# Antibody substitutions against a molybdopterin synthase sulfur carrier subunit

The site on this gammaproteobacterial molybdopterin synthase sulfur carrier subunit posed a mixed chemical problem. A binder had to cover exposed aromatic and aliphatic side chains while accommodating nearby charges and the polar backbone of several loops.

Target sequence: MAKLLFFGSLPDKLGLGSQDIPLPFTVKDVRGLLEWLRRRGRNWELFLAEDRVQVTVNKHFAELETKVNDEDEIAIISIGLR

Starting antibody Fv: VH: QVQLQESGPGLVKPSETLSLTCTVSGFSKDLPILHWVRQAPGKGLEWLGVILGPELIYYNTPFTSRLTISVDTSKNQFSLKLSSVTAADTAVYYCARMERLSLLHWGQGTLVTVSS VL: EIVLTQSPDFQSVTPKEKVTITCRASQSVGSSLHWYQQKPDQSPKLLIKHATTLHSGIPSRFSGSGSGTDFTLTINSLEAEDAATYYCQQSYSVKLTFGQGTKLEIK

Predicted structure:
């Protein structure tokens, strides 16, 4: 199972701070993870836009193409953009 | 435009605590990812730490016992405190905003001298 | 800790020469390696991001190459205003590190 951690304004906006969850086979990278998470609802769609978050995978800064796997610790942080 | 400005006392006595603030303007209501970097006179750049959000902070390993990085979200002010300072802590201190994994926006820096 | 080692530490150069600065990482950083220019009494300025991408407004005489552990900053035809100290920096880890710097001076 992957460990998802949400930081910044995300816990308040999304209603949770963390989640242990198996990743679907179709989720290969950070872009796919964010797309999958955005399907959960309107707040997820709004606040997990690719330009509104920074992601880390196992304490490394990630780009959208960074691969993700079950067993990864994935932090998603809201960032200030205008 | 994003603008950063460091401020604090220019002179700190040995064994005391160095305290700095960084004021960030021109950003949205979400907090920026903010790094602290210092540079001793005539030396290179030394990374001190990052705050990714109020509860997610990473420090450079030698500083973990002396360094505190925080943010006051009501004032849009980031803070650095370095305890038990010595002459080796004399440096120009910068705050820098990360954008797309690079340090794009830097403050002008503030010199802190540790001297009796 | 990811150590970045630059070479050379110092170089005195003639205008219009091609200048090459290297940065070697102690472990792979992928393409998460950036280059900065710092002139005396100024803040560092971003030149190259993600190893090869020229930042907006930076002259095209600057270029970056490499991935993994070996990176190069090239100034294709040096100008007098390029006299400065240059740093590489990795953002692969949340704990950033900088190279020790390379100072370029004009002969």
């Amino acid at each position: 199972m992957a460990k998802l951690l949400f930081f910044g304004s995300l816990p308040d906006k999304l209603g949770l701070g963390s989640q242990d969850i198996p990743l679907p086979f179709t989720v290969k990278d950070v872009r796919g993870l964010l797309e999958w998470l955005r399907r959960r609802g309107r707040n997820w769609e709004l606040f997990l836009a690719e330009d509104r978050v920074q992601v880390t995978v196992n304490k490394h800064f990630a780009e959208l193409e960074t691969k993700v796997n079950d067993e990864d610790e994935i932090a998603i942080i809201s960032i200030g953009l205008r | 435009q994003v603008q950063l400005q460091e401020s604090g006392p220019g002179l700190v006595k040995p064994s005391e605590t160095l305290s700095l603030t960084c004021t960030v303007s021109g950003f949205s209501k979400d907090l920026p990812i903010l790094h602290w970097v210092r540079q001793a006179p005539g030396k290179g750049l030394e990374w001190l730490g990052v705050i990714l959000g109020p509860e997610l902070i990473y420090y450079n390993t030698p500083f973990t016992s002396r360094l505190t990085i925080s943010v006051d979200t009501s004032k849009n002010q980031f803070s650095l405190k370095l305890s038990s300072v010595t002459a080796a802590d004399t440096a120009v201190y910068y705050c820098a905003r990360m954008e797309r994994l690079s340090l794009l926006h830097w403050g002008q820096g503030t010199l802190v001298t540790v001297s009796s | 800790e990811i150590v970045l080692t630059q070479s050379p530490d110092f170089q005195s150069v003639t205008p219009k020469e091609k200048v090459t600065i290297t940065c070697r990482a102690s472990q792979s950083v992928g393409s998460s390696l950036h280059w900065y220019q710092q002139k005396p009494d100024q803040s560092p300025k971003l030149l190259i991001k993600h190893a090869t991408t020229l930042h907006s407004g930076i002259p095209s005489r600057f270029s970056g190459s490499g991935s993994g552990t070996d990176f190069t900053l090239t100034i294709n035809s040096l100008e007098a205003e390029d006299a400065a100290t240059y740093y590489c920096q990795q953002s692969y880890s949340v704990k950033l590190t900088f190279g020790q710097g390379t100072k370029l001076e004009i002969k």

All structures and binding effects were computed, and none was measured experimentally. Binder residues are marked HC (heavy chain) or LC (light chain), and unmarked residues belong to the target. Numbering runs sequentially along each chain. Each design was compared with the baseline, the best design up to that point.

## LC Ser93→Glu

LC Ser93→Glu was predicted to be unfavorable against this target. The serine had only grazed Lys59, His60 and Phe61. Glutamate rested against His60, and LC Leu96 gained contact with Phe61, so the contacts alone did not explain the decline.

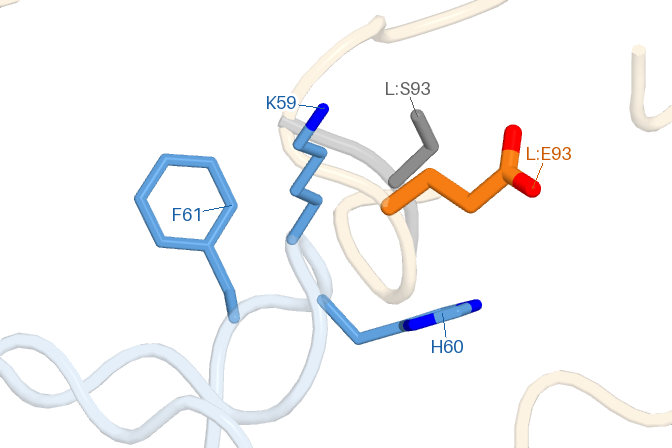
LC Ser93→Glu, with the old side chain in gray, the new one in orange, and target Lys59, His60 and Phe61 in blue. Throughout, dashed lines are the polar contacts of just the one model drawn; the description keeps to bonds found in a majority of the models.

## LC Tyr92→Asn

The computed effect of LC Tyr92→Asn on binding was unfavorable. Both residues formed a backbone hydrogen bond with Phe61, but only tyrosine lay against His60. The ring probably supplied packing that a small amide could not replace.

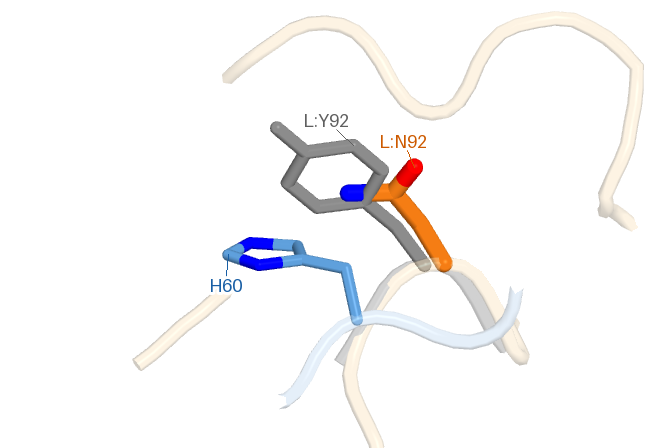
LC Tyr92→Asn beside target His60.

## LC Val94→Tyr

The expectation for LC Val94→Tyr was much weaker binding. Valine had nestled among Thr56, Lys59, His60 and Phe61, its backbone hydrogen-bonded to that of Lys59. The tyrosine design could not be placed reliably, leaving crowding by the larger ring as only a possible explanation.

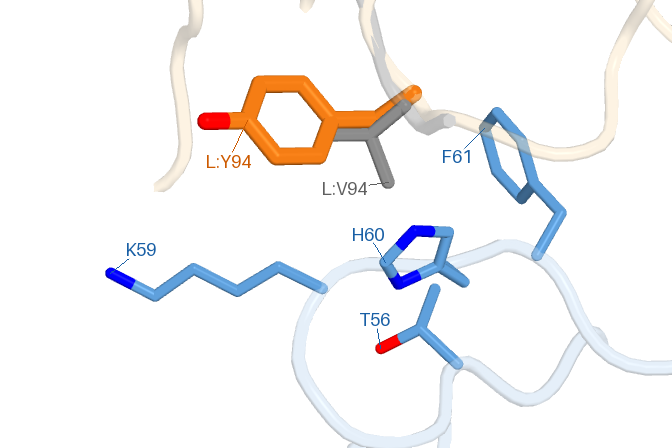
LC Val94→Tyr with target Thr56, Lys59, His60 and Phe61.

## LC Leu96→Gly

Per the model, binding moved upward after LC Leu96→Gly, and this design became the baseline. The CDR-L3 leucine had only brushed Phe61, and glycine made no lasting contact. No new interaction explained the gain, though removing bulk may have let the loop settle more comfortably.

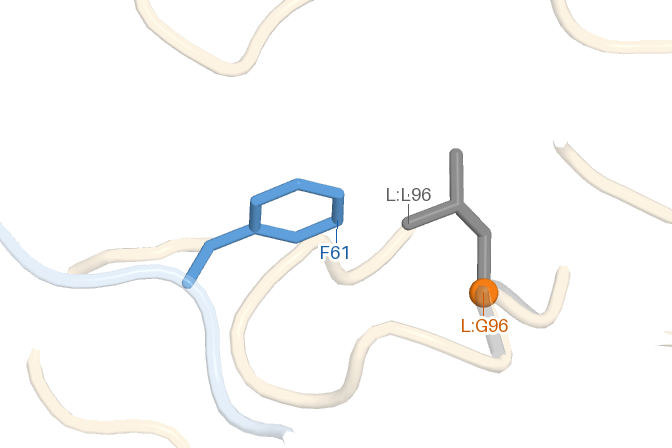
LC Leu96→Gly near target Phe61.

## LC Val94→Glu

LC Val94→Glu gave a far worse predicted binder. In the baseline, valine had met Lys59, His60 and Phe61 and kept its backbone bond to Lys59. Glutamate yielded no dependable pose, despite that nearby positive charge. Together with the tyrosine result, this suggested a need for a compact, nonpolar side chain.

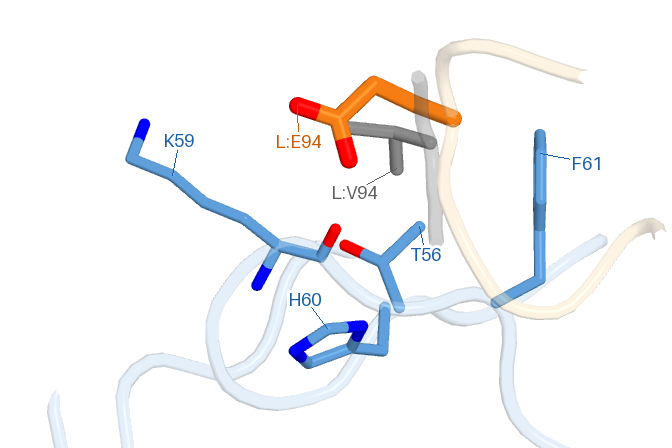
LC Val94→Glu with target Thr56, Lys59, His60 and Phe61.

## LC Ser91→Val

With LC Ser91→Val installed, the binder was predicted to be inferior. Either residue made only glancing contact with Phe61, so the interface offered no clear cause. A branched, nonpolar side chain may have suited this part of CDR-L3 less well.

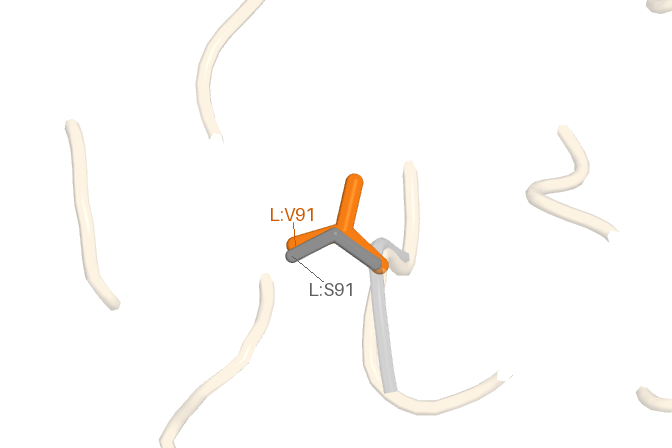
LC Ser91→Val, with no target residue close enough to be drawn.

## HC Asp30→Phe

HC Asp30→Phe had essentially no predicted effect on binding and was not retained. In this baseline, the CDR-H1 aspartate had leaned on Ile79 and Gly80. Phenylalanine also reached Asp51 and Arg52, while LC His50 lost its hydrogen bond to Glu63. These changes may have offset each other.

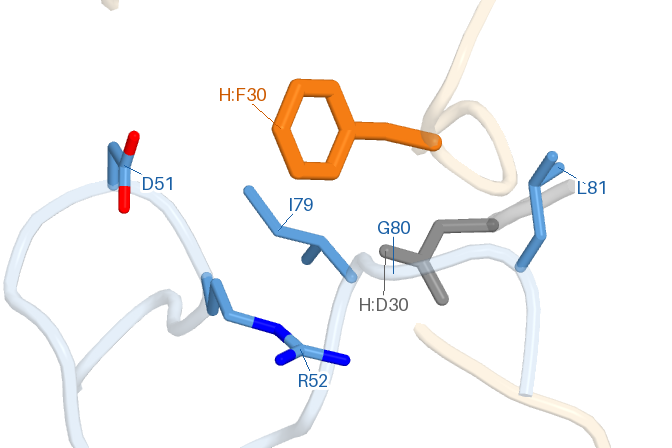
HC Asp30→Phe, with the old binder laid onto the new pose, beside target Asp51, Arg52, Ile79, Gly80 and Leu81.

## HC Leu56→Met

The calculation rated the effect of HC Leu56→Met on binding as unfavorable. Both side chains at this CDR-H2 position covered the strand residues Phe7 and Ile77. With the partners unchanged, the difference may have come from leucine's branched shape or the cost of ordering a more flexible methionine.

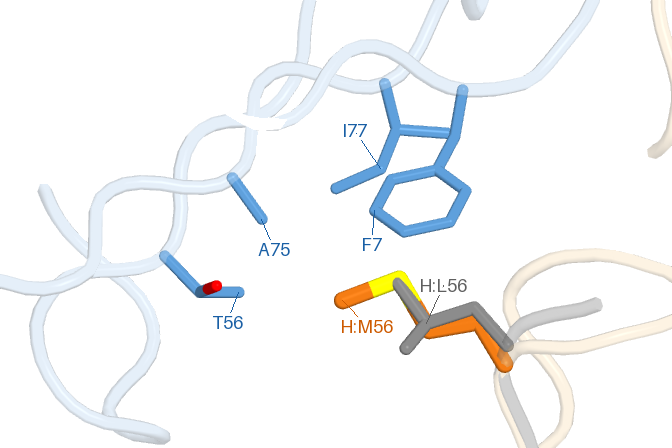
HC Leu56→Met with target Phe7, Thr56, Ala75 and Ile77.

## HC Tyr58→Gln

HC Tyr58→Gln was expected to weaken binding sharply. Tyrosine had only skimmed Lys59, whereas glutamine held no consistent contact, and HC Leu52 lost its packing against Ile77. So large a penalty for so light a contact suggested that the ring also supported the arrangement of CDR-H2.

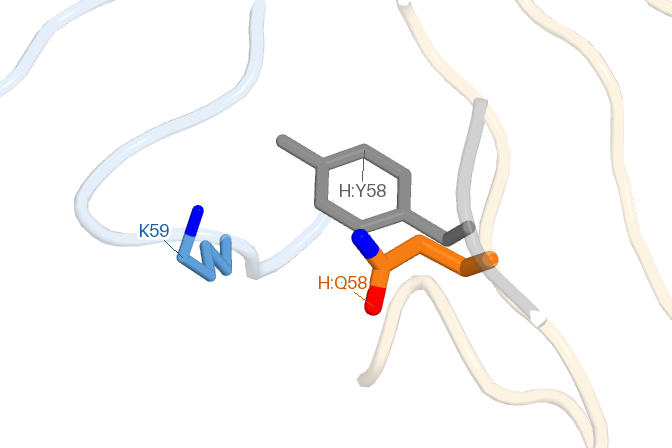
HC Tyr58→Gln beside target Lys59.

## HC Phe27→Thr

Modelled binding moved neither up nor down appreciably after HC Phe27→Thr, and the baseline stood. Neither residue at this CDR-H1 position engaged the target steadily. LC Val94 lost contact with His60, apparently at little cost.

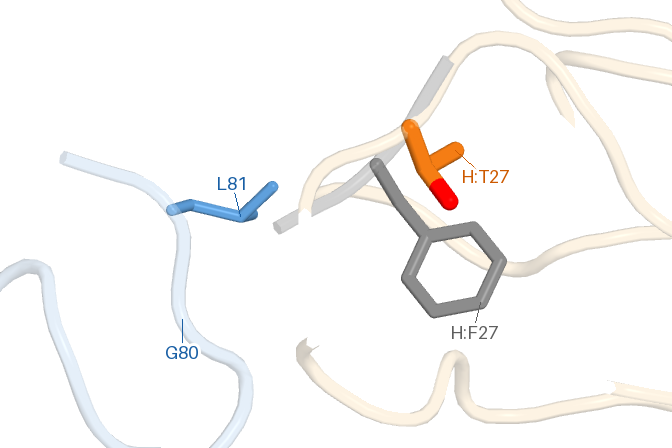
HC Phe27→Thr with target Gly80 and Leu81.

## HC Leu31→Pro

HC Leu31→Pro produced a better predicted binder and was carried forward. Leucine had sat loosely by Ser78, Ile79 and Gly80, whereas proline formed a backbone hydrogen bond with Gly80. HC Asp30 gained bonds to the backbones of Ser9 and Gly80, and HC Glu55 met Phe7, although the LC His50 bond to Glu63 disappeared. Proline restricts backbone rotation and plausibly held CDR-H1 in a shape suited to this pairing.

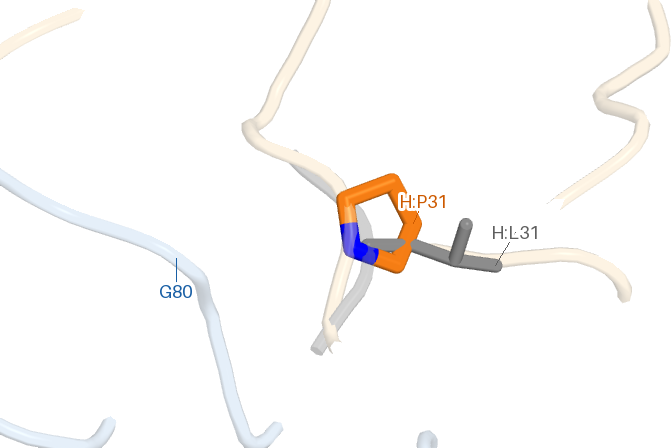
HC Leu31→Pro beside target Gly80.

## HC Pro31→Ser

With HC Pro31→Ser in place, the model indicated an inferior binder, so proline stayed. Serine lacked the backbone bond to Gly80 and merely grazed Ile79 and Gly80. HC Asp30 also lost its hydrogen bonds to Ser9 and Ser78, supporting the inference that proline organized its neighbor.

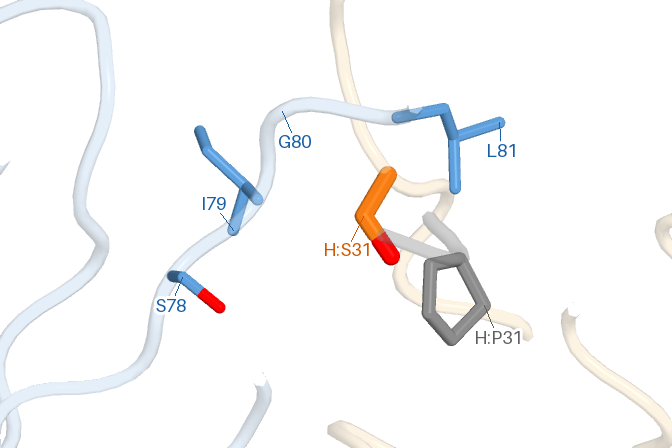
HC Pro31→Ser with target Ser78, Ile79, Gly80 and Leu81.

## HC Gly53→Ala

HC Gly53→Ala was computed to be favorable against the target and joined the baseline. Glycine had made no stable contact, while alanine lightly touched Phe7, Gly8 and Ile77. Its methyl group may have filled a little space beside this hydrophobic patch or steadied CDR-H2.

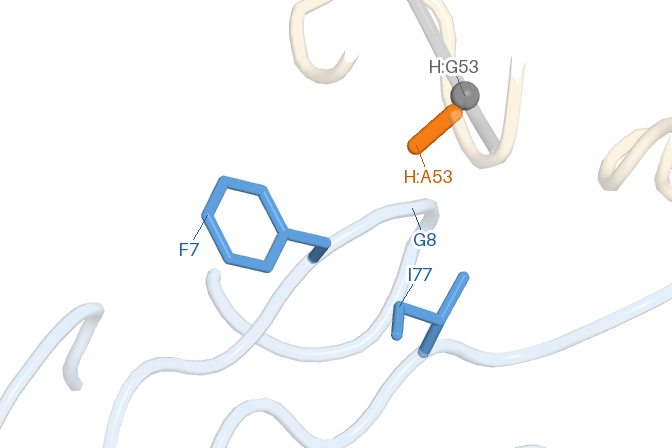
HC Gly53→Ala with target Phe7, Gly8 and Ile77.

## LC Val94→Tyr on the updated baseline

The predicted effect of LC Val94→Tyr was again strongly unfavorable. This time tyrosine had a defined position, hydrogen-bonding to Thr56 and contacting Thr56, Lys59, His60 and Phe61, while HC Asp30 gained packing against Ser9. Valine had packed only against Lys59 and Phe61, but its backbone bond to Lys59 was now gone. Accommodating the ring probably disrupted a pairing worth more than the added contacts.

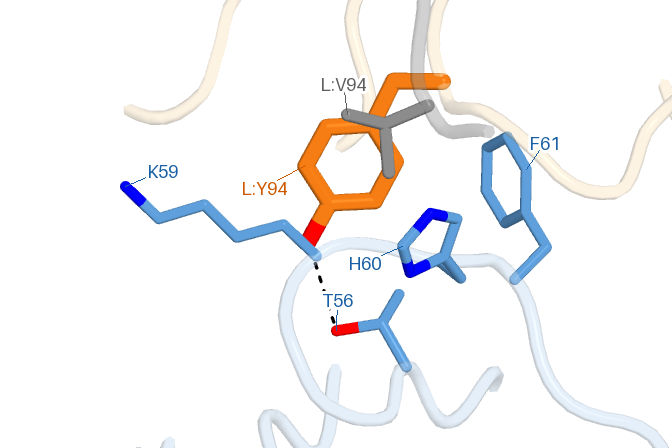
LC Val94→Tyr among target Thr56, Lys59, His60 and Phe61.

## LC Tyr92→Phe

LC Tyr92→Phe was expected to leave binding about the same, and tyrosine was kept. Phenylalanine preserved both the His60 packing and the backbone bond to Phe61. Set beside the asparagine result, this implied that the ring mattered and the hydroxyl was dispensable.

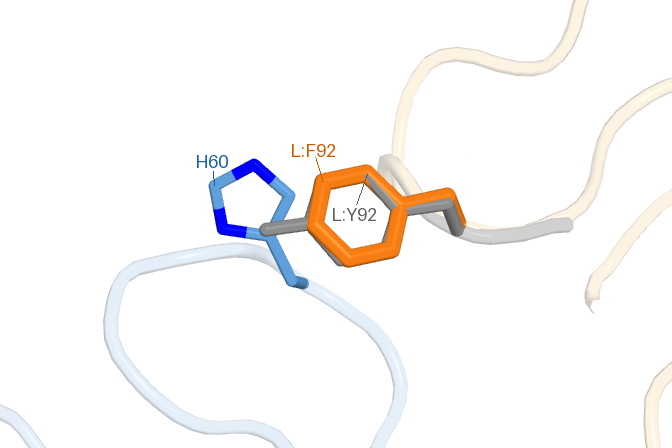
LC Tyr92→Phe beside target His60.

## HC Phe27→Leu

In the model, binding stayed roughly level after HC Phe27→Leu, which was not adopted. Phenylalanine had by now come to rest against Leu81, and leucine did not maintain that contact. As with threonine, removing the ring appeared to cost little.

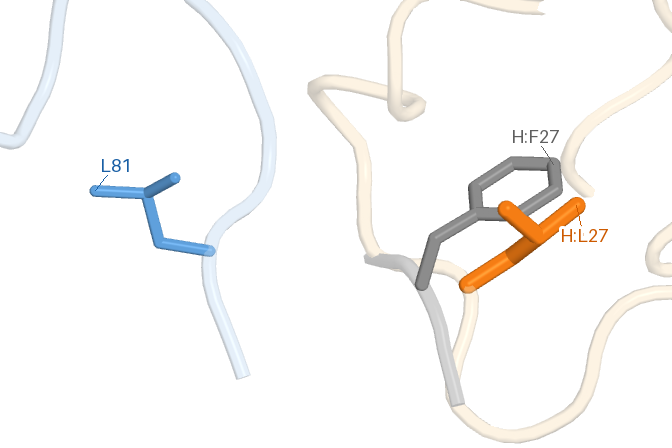
HC Phe27→Leu near target Leu81.

## HC Asp30→Glu

HC Asp30→Glu brought no clear change in predicted binding, so aspartate remained. Glutamate kept the hydrogen bonds to the Ser9 and Ser78 side chains, the packing against Ser78 and Ile79, and the backbone bond with Gly80. Only the bond to the Ser9 backbone was lost, and the longer acid seemed to serve much the same role.

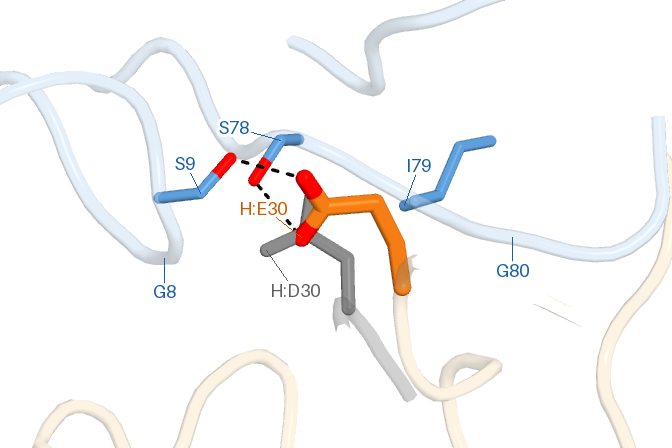
HC Asp30→Glu with target Gly8, Ser9, Ser78, Ile79 and Gly80.

## LC Lys95→Leu

With LC Lys95→Leu installed, the binder was predicted to be about equivalent, and the baseline was unchanged. Neither side chain had a persistent target partner, which probably explained why removing this CDR-L3 charge mattered so little.

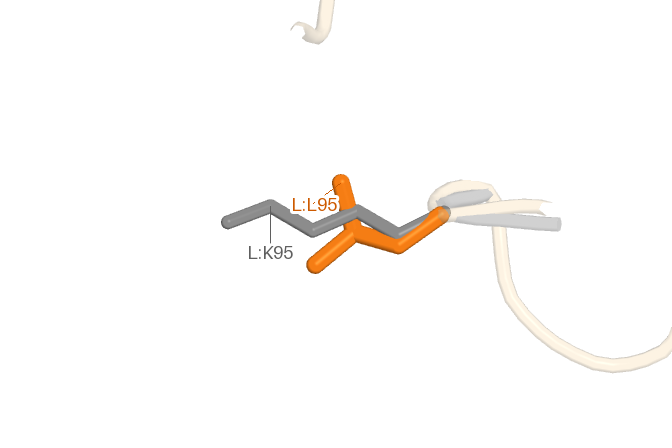
LC Lys95→Leu, with no target residue near enough to be drawn.

## LC Leu96→Gly + HC Leu31→Pro + HC Gly53→Ala

The best design overall combined these three substitutions. It was predicted to bind far better than the starting Fv, and its interface was modelled with confidence.

Final sequence: VH: QVQLQESGPGLVKPSETLSLTCTVSGFSKDPPILHWVRQAPGKGLEWLGVILAPELIYYNTPFTSRLTISVDTSKNQFSLKLSSVTAADTAVYYCARMERLSLLHWGQGTLVTVSS VL: EIVLTQSPDFQSVTPKEKVTITCRASQSVGSSLHWYQQKPDQSPKLLIKHATTLHSGIPSRFSGSGSGTDFTLTINSLEAEDAATYYCQQSYSVKGTFGQGTKLEIK

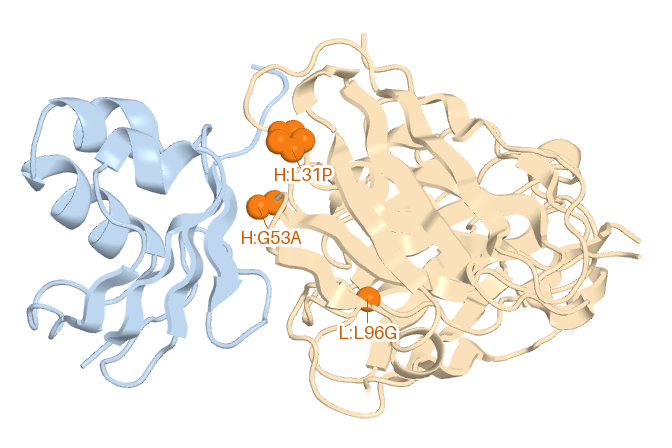
The whole final complex, with the target in pale blue, the binder in pale orange, and side chains that differ from the start as orange spheres.

## What the predictions favored

The predictions favored backbone pairing with two target loops. Along Lys59 to Phe61, this involved an aromatic residue at LC 92 and a compact valine at LC 94. At Gly80, it involved proline at HC 31 beside HC 30, where either acid could also bond to Ser9 and Ser78. The acid was not shown to be essential, since phenylalanine had been tolerated before proline was introduced.

Nonpolar side chains covered much of the remaining site. Leucine was preferred at HC 56 over Phe7 and Ile77, with alanine at HC 53 nearby and tyrosine at HC 58 against Lys59. HC Leu52, HC Met98 and HC Leu101 surrounded Phe61, and HC Ile33 met Gln54 and Ile79, although these four were never varied. Small residues were favored at LC 91 and LC 96, while HC 27 and LC 95 tolerated the replacements tried.

The predictions argued most strongly against tyrosine or glutamate at LC 94 and glutamine at HC 58. Extra contacts alone were a poor guide to predicted binding, especially when they came at the expense of a backbone hydrogen bond.